# Reading a binder interface, one replacement at a time

An arginine, long and positively charged, sits between two hydrophobic residues on a strand of our target, a bacterial acyltransferase. We are going to explore that strand and the loops around it with a 93-residue minibinder. Every structure here is a prediction, and every effect on binding is computed from those structures rather than measured.

Here is the target: MERCSKNGAISRTALFQTFGNARIRVGRGVWIARGCSLITANHDLANPDVHAEPQNIDLGDHCWLGANVVITPGVVLGPHTVVGANAVVTKGFPEGHCVLGGVPAKVIKRLDNTLEKEADR

And here is the starting binder: QELDEEFEFIFNELGKKKKAQQIFNLFANVILQKFNIAHLIIPMDKDGNQKLVIKTDDGNRFILEIKKSGKLRYLGDDEKAFKDILKEILKEQ

Modelled complex:
Amino acid sequence: MERCSKNGAISRTALFQTFGNARIRVGRGVWIARGCSLITANHDLANPDVHAEPQNIDLGDHCWLGANVVITPGVVLGPHTVVGANAVVTKGFPEGHCVLGGVPAKVIKRLDNTLEKEADR
Amino acid sequence: QELDEEFEFIFNELGKKKKAQQIFNLFANVILQKFNIAHLIIPMDKDGNQKLVIKTDDGNRFILEIKKSGKLRYLGDDEKAFKDILKEILKEQ
């Protein structure tokens, strides 16, 4: 049995910032490269004592965040989502099975679900 | 208990030197390398305390709480395994 898909890795320099009751959930086999930031609330720069309402971040199984990726409040990434280095993810991609890139991040390639079906066997 | 006293000493030294996020990253990194992991959850409660919750495939849970004050508590299963992880972190300091 291949077990590499059940383990993950989190860089020592990854930053997790949670506020209020928001939480960051990370599924099985997730890889988070150096310099990534996962932030559950934004400050208002004009009024820094006020936070926008905190929102959860959910990374589905087997997501892979490249170096220096930023995940903003409320983002849900579905399984097998790959995020290219330096991307800023500002909306959810709950279907997964895709490669995201850019600022703001958008789908640059879709992945085949065949691998997930074979793992279920 | 002996474990509680050793944890308090070790946690005080870590809390003096490192921010909560650095402590979370150190523990998560070691645990993810040593165990087959089902889930990693990083919740925050209403009082500003933070928790790192790691569920392993065998149903074990490693739960590290960092109080707003900087004080550390272990709330998970298998204190012996957690103590060994803590010792490994201290060797790398």
């Amino acid at each position: 049995m291949e077990r590499c898909s059940k383990n993950g890795a989190i860089s020592r320099t990854a930053l997790f910032q949670t506020f209020g009751n928001a939480r960051i959930r990370v599924g099985r086999g997730v890889w988070i490269a150096r310099g990534c930031s996962l932030i559950t609330a934004n400050h208002d720069l004009a009024n820094p004592d006020v936070h926008a309402e905190p929102q959860n971040i959910d990374l589905g199984d087997h997501c892979w965040l490249g170096a220096n990726v930023v995940i903003t409040p409320g983002v849900v990434l579905g399984p097998h989502t790959v995020v290219g280095a330096n991307a800023v993810v500002t909306k959810g991609f709950p279907e997964g099975h895709c490669v995201l890139g850019g600022v703001p991040a958008k789908v640059i390639k879709r992945l085949d679900n065949t691998l997930e079906k074979e793992a279920d066997r | 208990q002996e474990l509680d006293e050793e944890f308090e000493f070790i946690f005080n030294e870590l809390g003096k030197k490192k921010k909560a996020q650095q402590i979370f990253n150190l523990f998560a990194n070691v645990i993810l390398q040593k165990f087959n992991i089902a889930h990693l959850i990083i919740p925050m409660d209403k009082d500003g305390n933070q928790k790192l919750v790691i569920k392993t495939d065998d149903g074990n849970r490693f739960i590290l709480e960092i109080k707003k004050s900087g004080k550390l508590r272990y709330l998970g299963d298998d204190e012996k395994a957690f103590k060994d992880i803590l010792k490994e972190i201290l060797k790398e300091q």

Our arginine is target R25. The binder's first strand pairs with the target backbone on either side of it, at I24 and V26, while the binder's second helix lies along the target from N7 to F16. All replacements are in the binder, and we compare each design with the parent sequence, meaning the best one so far.

## 1. N29->W

As long as N29->W is included in the second helix, the binder is predicted to underperform the parent sequence. The asparagine hydrogen-bonds to the backbone of target I10 and rests against R12. With tryptophan, the complex has no reliable pose, so we cannot read new contacts. Plausibly the large ring fits poorly where a small amide reaches the target's main chain. We keep N29.

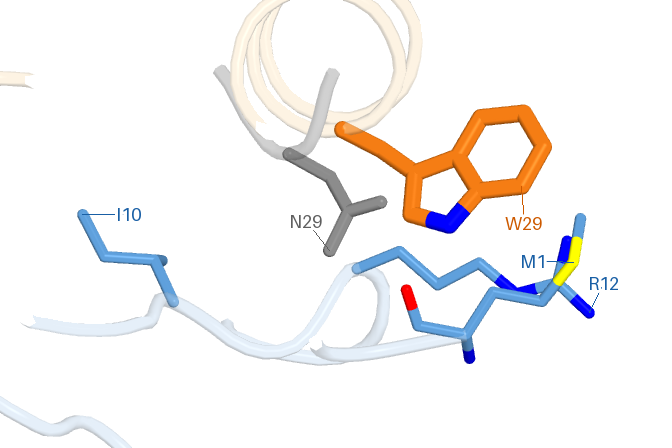
N29->W beside target I10 and R12, with the old side chain in gray, the new one in orange and target residues in blue. Only one of the repeated predictions is pictured each time, with dashes for its possible hydrogen bonds; the text goes by what most predictions agree on, which may be fewer bonds.

## 2. L32->Y/H39->S/I42->F

The predicted effect of L32->Y/H39->S/I42->F is that binding gets stronger. On the helix, L32 lies against target A9 and I10; tyrosine covers N7, G8 and I10 and adds a hydrogen bond to the G27 backbone. On the strand, H39 only grazes target V26 and G27, whereas serine meets R25. F42 preserves the isoleucine's backbone pairing with target I24 and its contact with F16, and also packs against I24.

Binder Q21, N36 and Q50 lose hydrogen bonds, so the added packing may outweigh those losses. We cannot divide the credit among the three replacements, and all enter the parent sequence.

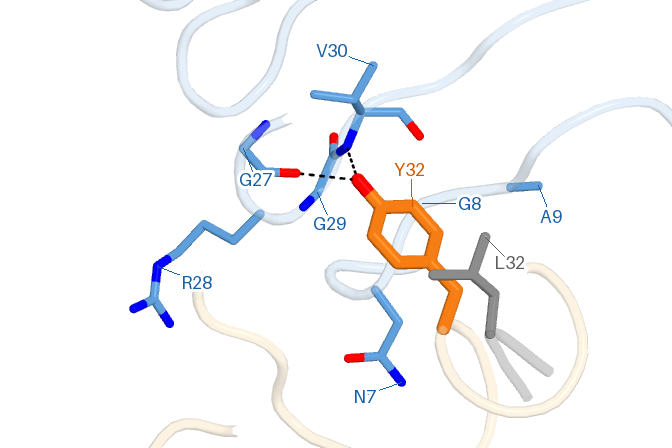
L32->Y with target N7 to A9 and G27 to V30.

## 3. A38->E

Following A38->E, at the start of the first strand, this binder is predicted to bind more strongly. The alanine only skims target R25, G27 and R28, and the glutamate does much the same, also brushing D61. Elsewhere, binder Q21 regains its hydrogen bond to the target F16 backbone, and binder I41 reaches R25. An acid near arginines may be favorable, but no salt bridge appears here. We carry E38 forward.

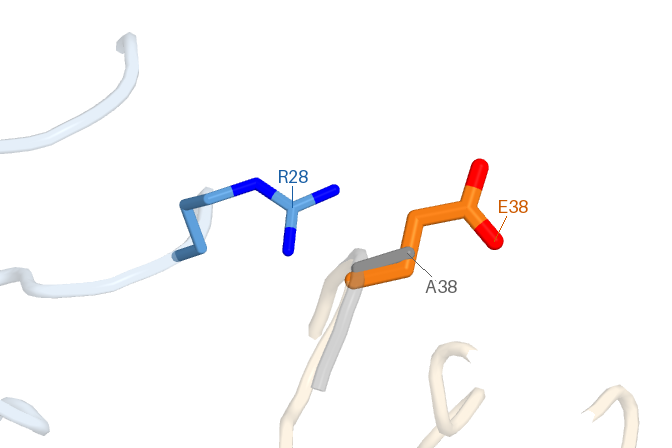
A38->E beside target R28.

## 4. S39->E

In our computational screen, S39->E is predicted to weaken binding. This strand serine lies against target R25; glutamate keeps that contact and adds a salt bridge. The contacts therefore don't explain the decline. In general, though, an exposed ion pair need not repay the cost of shedding water and restraining flexible side chains. S39 stays.

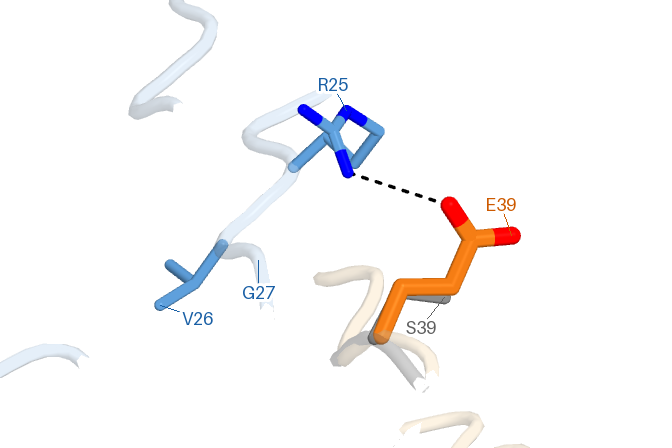
S39->E with target R25, V26 and G27.

## 5. M44->K

Following M44->K, farther along the strand, we expect the target to be bound far worse than by the parent sequence. M44 hydrogen-bonds through its backbone to target T18, while lysine makes only glancing contact with G20 and N21. Binder Q21 also comes away from target L15, and binder I41 from R25. Lysine has the same backbone groups, so I infer that its charged side chain shifts the strand's seating. We retain methionine.

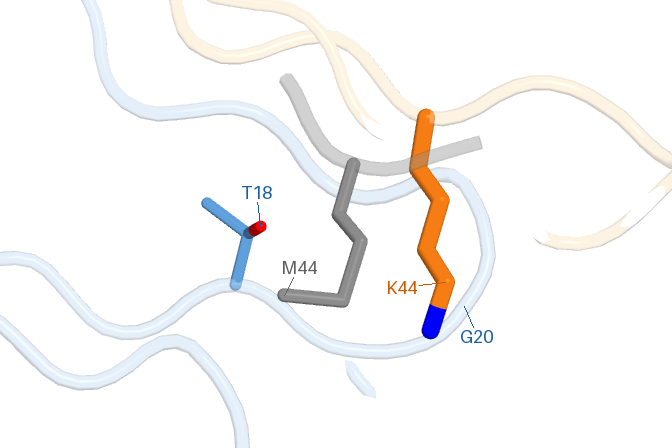
M44->K near target T18 and G20.

## 6. S39->D/F42->S/M44->L

With S39->D/F42->S/M44->L, all on the first strand, the binder is predicted to fall far behind the parent sequence. The original residues engage target R25, the F16 and I24 pair, and T18, respectively; the variant cannot be placed with confidence. Removing the phenylalanine ring from a hydrophobic patch is a reasonable suspect, but the other replacements could contribute. We take none of them.

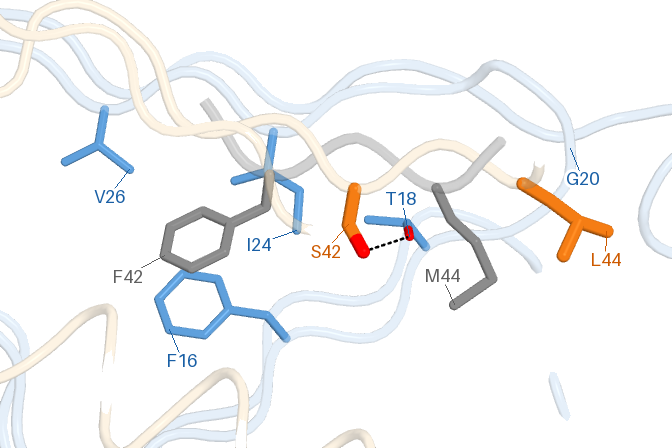
F42->S and M44->L with target F16, T18, G20, I24 and V26.

## 7. S39->E/E92->Q

The predicted effect of S39->E/E92->Q is that binding gets weaker. Glutamate 39 again adds a salt bridge to the serine's contact with target R25, while binder I41 loses touch with that arginine. In the third helix, E92 has no lasting target contact, and glutamine hydrogen-bonds to target R12. Even with that extra bond, the design trails, as S39->E does alone. The parent sequence stands.

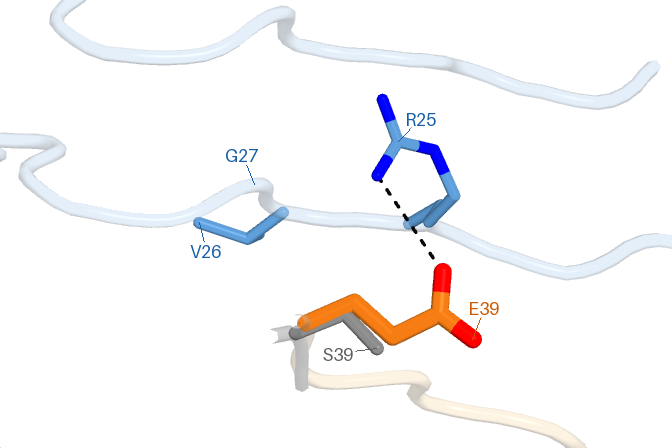
S39->E alongside target R25 to G27.

## 8. N36->K

Following N36->K, in the loop between helix and strand, this binder is expected to bind more weakly. Asparagine and lysine alike only brush target N7, so the contacts offer no explanation. Positive charge may be unwelcome near this arginine-rich surface, or asparagine may suit the turn better. We keep N36.

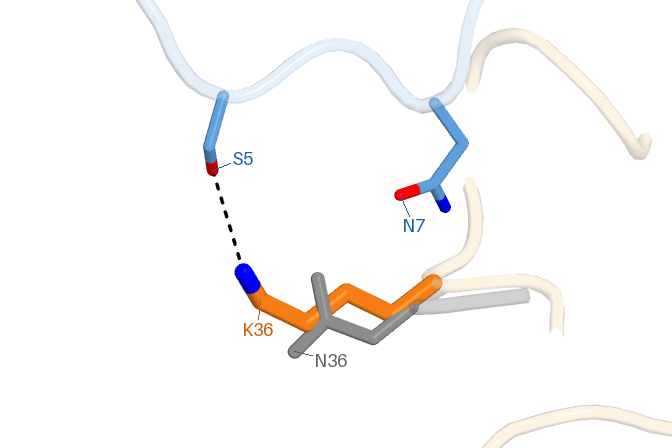
N36->K near target S5 and N7.

## 9. I41->E

Our calculations predict that I41->E, in the middle of the strand, weakens binding. Isoleucine rests against target R23 and R25. Glutamate touches both and forms a salt bridge with R23, and binder L40 picks up target I10. Why the decline, then? One possibility is that branched isoleucine favors the strand shape and better suits the nonpolar stems of those arginines. I41 remains.

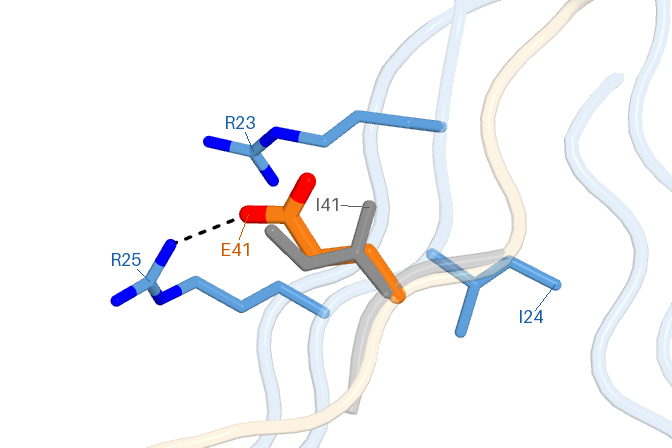
I41->E opposite target R23, I24 and R25.

## 10. Q22->L/S39->D/F42->L

Following Q22->L/S39->D/F42->L, the target is predicted to be bound far worse than by the parent sequence. On the helix, leucine turns Q22's faint contact with target R12 into packing. Aspartate 39 adds a salt bridge to target R25. L42 still touches target F16, but loses the phenylalanine's packing and backbone pairing with I24. Binder I37 also loses its hydrogen bond to target R28, and binder I41 its contact with R25.

The strand seems to loosen, although we cannot single out a culprit: designs 6 and 10 both combine D39 with the loss of F42. We leave all three behind.

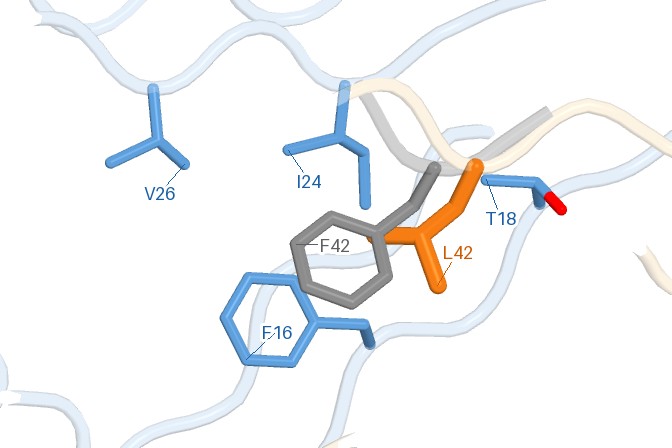
F42->L with target F16, T18, I24 and V26.

## 11. N29->Q/Y32->K/S39->I

As long as N29->Q/Y32->K/S39->I are included together, the binder is predicted to track the parent sequence closely. The longer Q29 gives up the asparagine's hydrogen bond and packing with target I10. Y32 lies over target G8 and A9 and bonds to the G27 and V30 backbones; lysine spans N7 to I10 and bonds to N7 and V30.

On the strand, I39 trades the serine's contact with target R25 for backbone pairing with V26, which binder L40 surrenders. Binder E38 gains a salt bridge to R25, while binder I37 releases target R28. This looks like a shift in strand alignment, with gains and losses balancing. The parent sequence is unchanged.

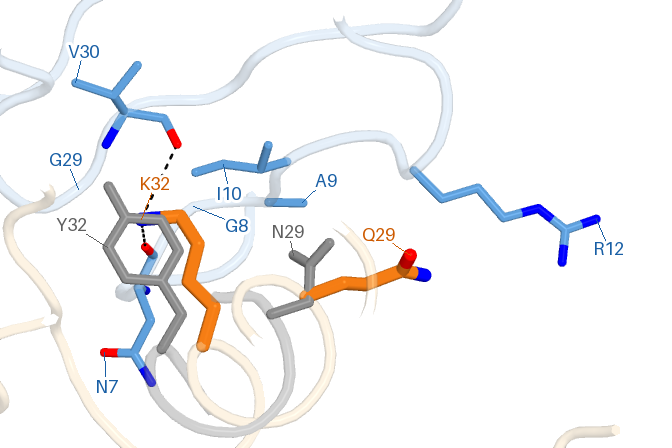
Y32->K and N29->Q with target N7 to I10, R12, G29 and V30.

## 12. Q21->E

The expected effect of Q21->E, early in the second helix, is that binding gets much weaker. Glutamine packs against target L15 and F16 and hydrogen-bonds to the F16 backbone. Glutamate keeps only the L15 contact. Binder N29 and L40 gain contacts, while I37 and I41 lose some.

The two side chains have nearly the same shape, but glutamate cannot donate a hydrogen bond, and it brings charge to a hydrophobic patch. That probably accounts for the drop. We keep Q21.

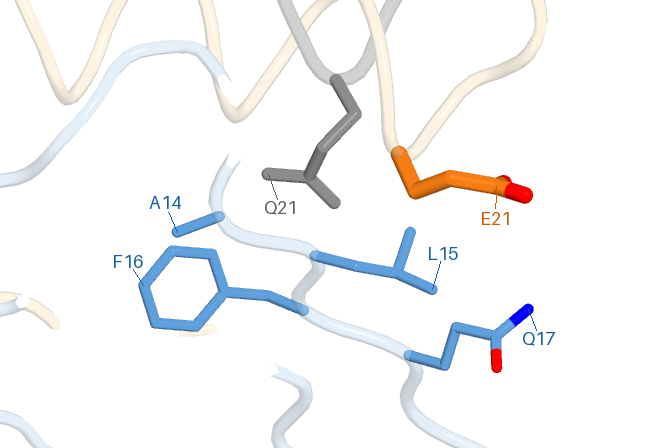
Q21->E beside target A14 to Q17, including L15 and F16.

## 13. L40->S

Following L40->S, this binder is predicted to bind far more weakly. L40 pairs its backbone with target V26, and in the starting design also packs against it. With serine, no dependable pose emerges. Serine could form the same main-chain bonds, so leucine's hydrophobic bulk presumably supports the pairing or the binder's own fold. L40 stays.

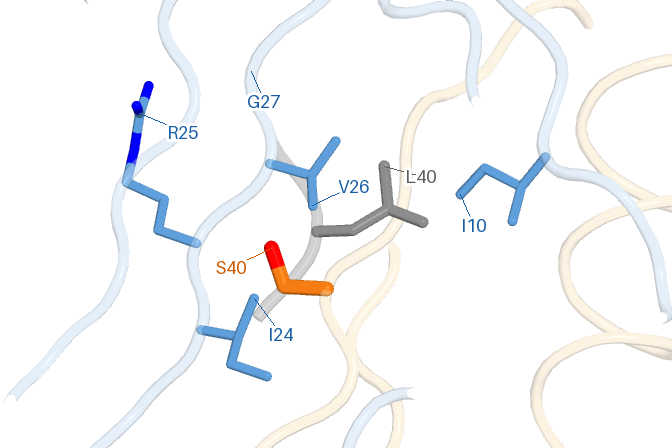
L40->S laid onto the earlier design's pose, with target I10 and I24 to G27.

## 14. I37->V/S39->E

In our computational screen, I37->V/S39->E is predicted to strengthen binding. In the loop just before the strand, valine preserves the isoleucine's backbone hydrogen bond to target R28. E39 once more adds its salt bridge to target R25, and binder I41 leaves that arginine.

Compare design 4, which differs only in having isoleucine at 37. Valine makes the difference when E39 is present, though we never see it alone and the contacts don't reveal why. Perhaps the smaller side chain lets the loop settle. Both replacements join the parent sequence.

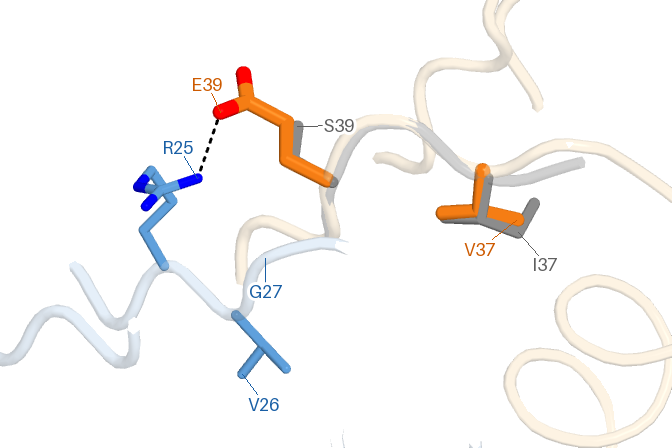
S39->E and I37->V with target R25, V26 and G27.

## 15. Y32->L/F42->I

Following Y32->L/F42->I, which restores two starting residues, we expect the target to be bound about as well as by the parent sequence. Y32 spreads over target N7 to I10, R28 and V30, bonding to the G27 and V30 backbones; leucine engages only N7. I42 loses the ring's packing against target I24 but keeps the backbone pairing and the F16 contact.

Binder V37 lets go of target R28, while binder N29 gains packing on target I10 and binder Q50 bonds to the F16 backbone, perhaps compensating. The rings appear dispensable in this background, but without a gain we keep them.

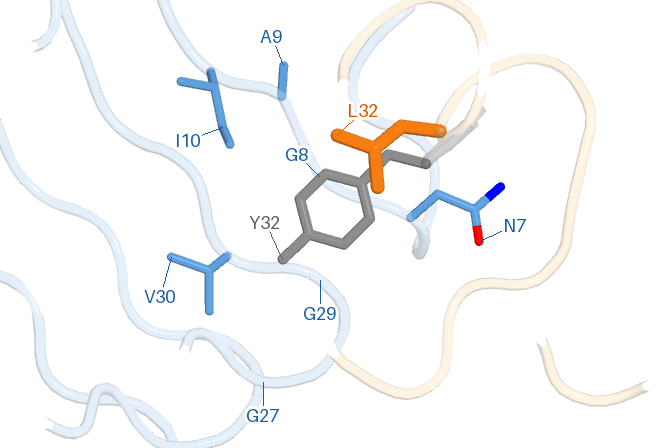
Y32->L with target N7 to I10, G27, G29 and V30.

## 16. L26->Q

With L26->Q on the second helix, the binder is predicted to stay level with the parent sequence. Leucine hardly reaches target R12, whereas glutamine rests against it. Binder N29 gains packing on target I10, and binder Y32 loses packing on V30. This position seems to tolerate either a polar or a nonpolar side chain. We retain L26.

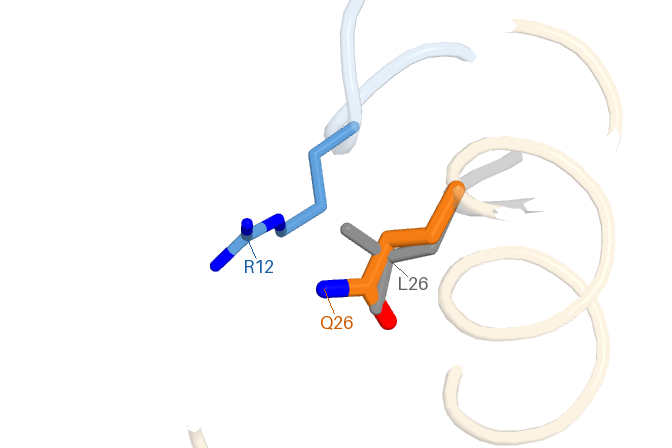
L26->Q beside target R12.

## 17. P43->Y

The predicted effect of P43->Y, on the first strand, is that binding gets stronger. Proline only grazes target T18 and R23. Tyrosine packs against R23, although binder F42 loses its packing on target I24. An aromatic ring is a good partner for arginine's flat, charged end, and removing proline may also let the strand adopt a more regular shape. We adopt Y43.

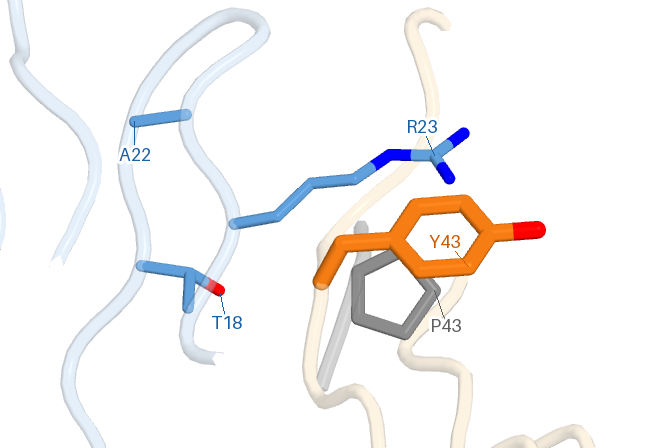
P43->Y with target T18, A22 and R23.

## What the interface asks for

Design 17 is the best overall, with a confidently modelled interface and far stronger predicted binding than the start. Relative to that start, it carries L32->Y/I37->V/A38->E/H39->E/I42->F/P43->Y.

Here is its sequence: QELDEEFEFIFNELGKKKKAQQIFNLFANVIYQKFNVEELIFYMDKDGNQKLVIKTDDGNRFILEIKKSGKLRYLGDDEKAFKDILKEILKEQ

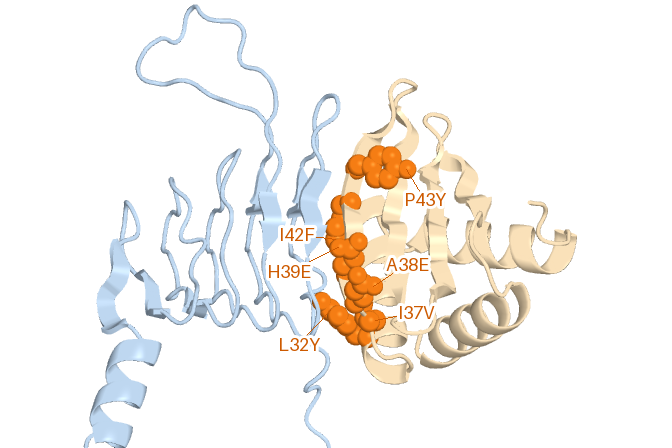
The whole final complex, with the target in pale blue, the binder in pale orange and side chains that differ from the start as orange spheres.

The predictions favor a binder strand paired with the target backbone, with E38 opposite R28, L40 opposite V26 and F42 opposite I24. They favor hydrophobic side chains at binder positions 40 to 42, with phenylalanine or isoleucine at 42, and an aromatic at 43 against target R23. Methionine is preferred to lysine at 44. Glutamate suits 38, and E39 is favored together with V37. Binder D57 forms a salt bridge with target R28, though it is never varied.

Along the helix, the predictions favor neutral amides that reach the target backbone: binder Q21 at F16, N29 at I10, and the unvaried N25 at S11, R12 and A14. Tyrosine at binder position 32 covers the neighboring target loops, but that position and 26 appear more forgiving.

They count against an acid at binder position 21 or 41, tryptophan at 29, serine at 40, and lysine at 36 or 44. Above all, even on a surface this rich in arginine, they caution against adding a salt bridge for its own sake.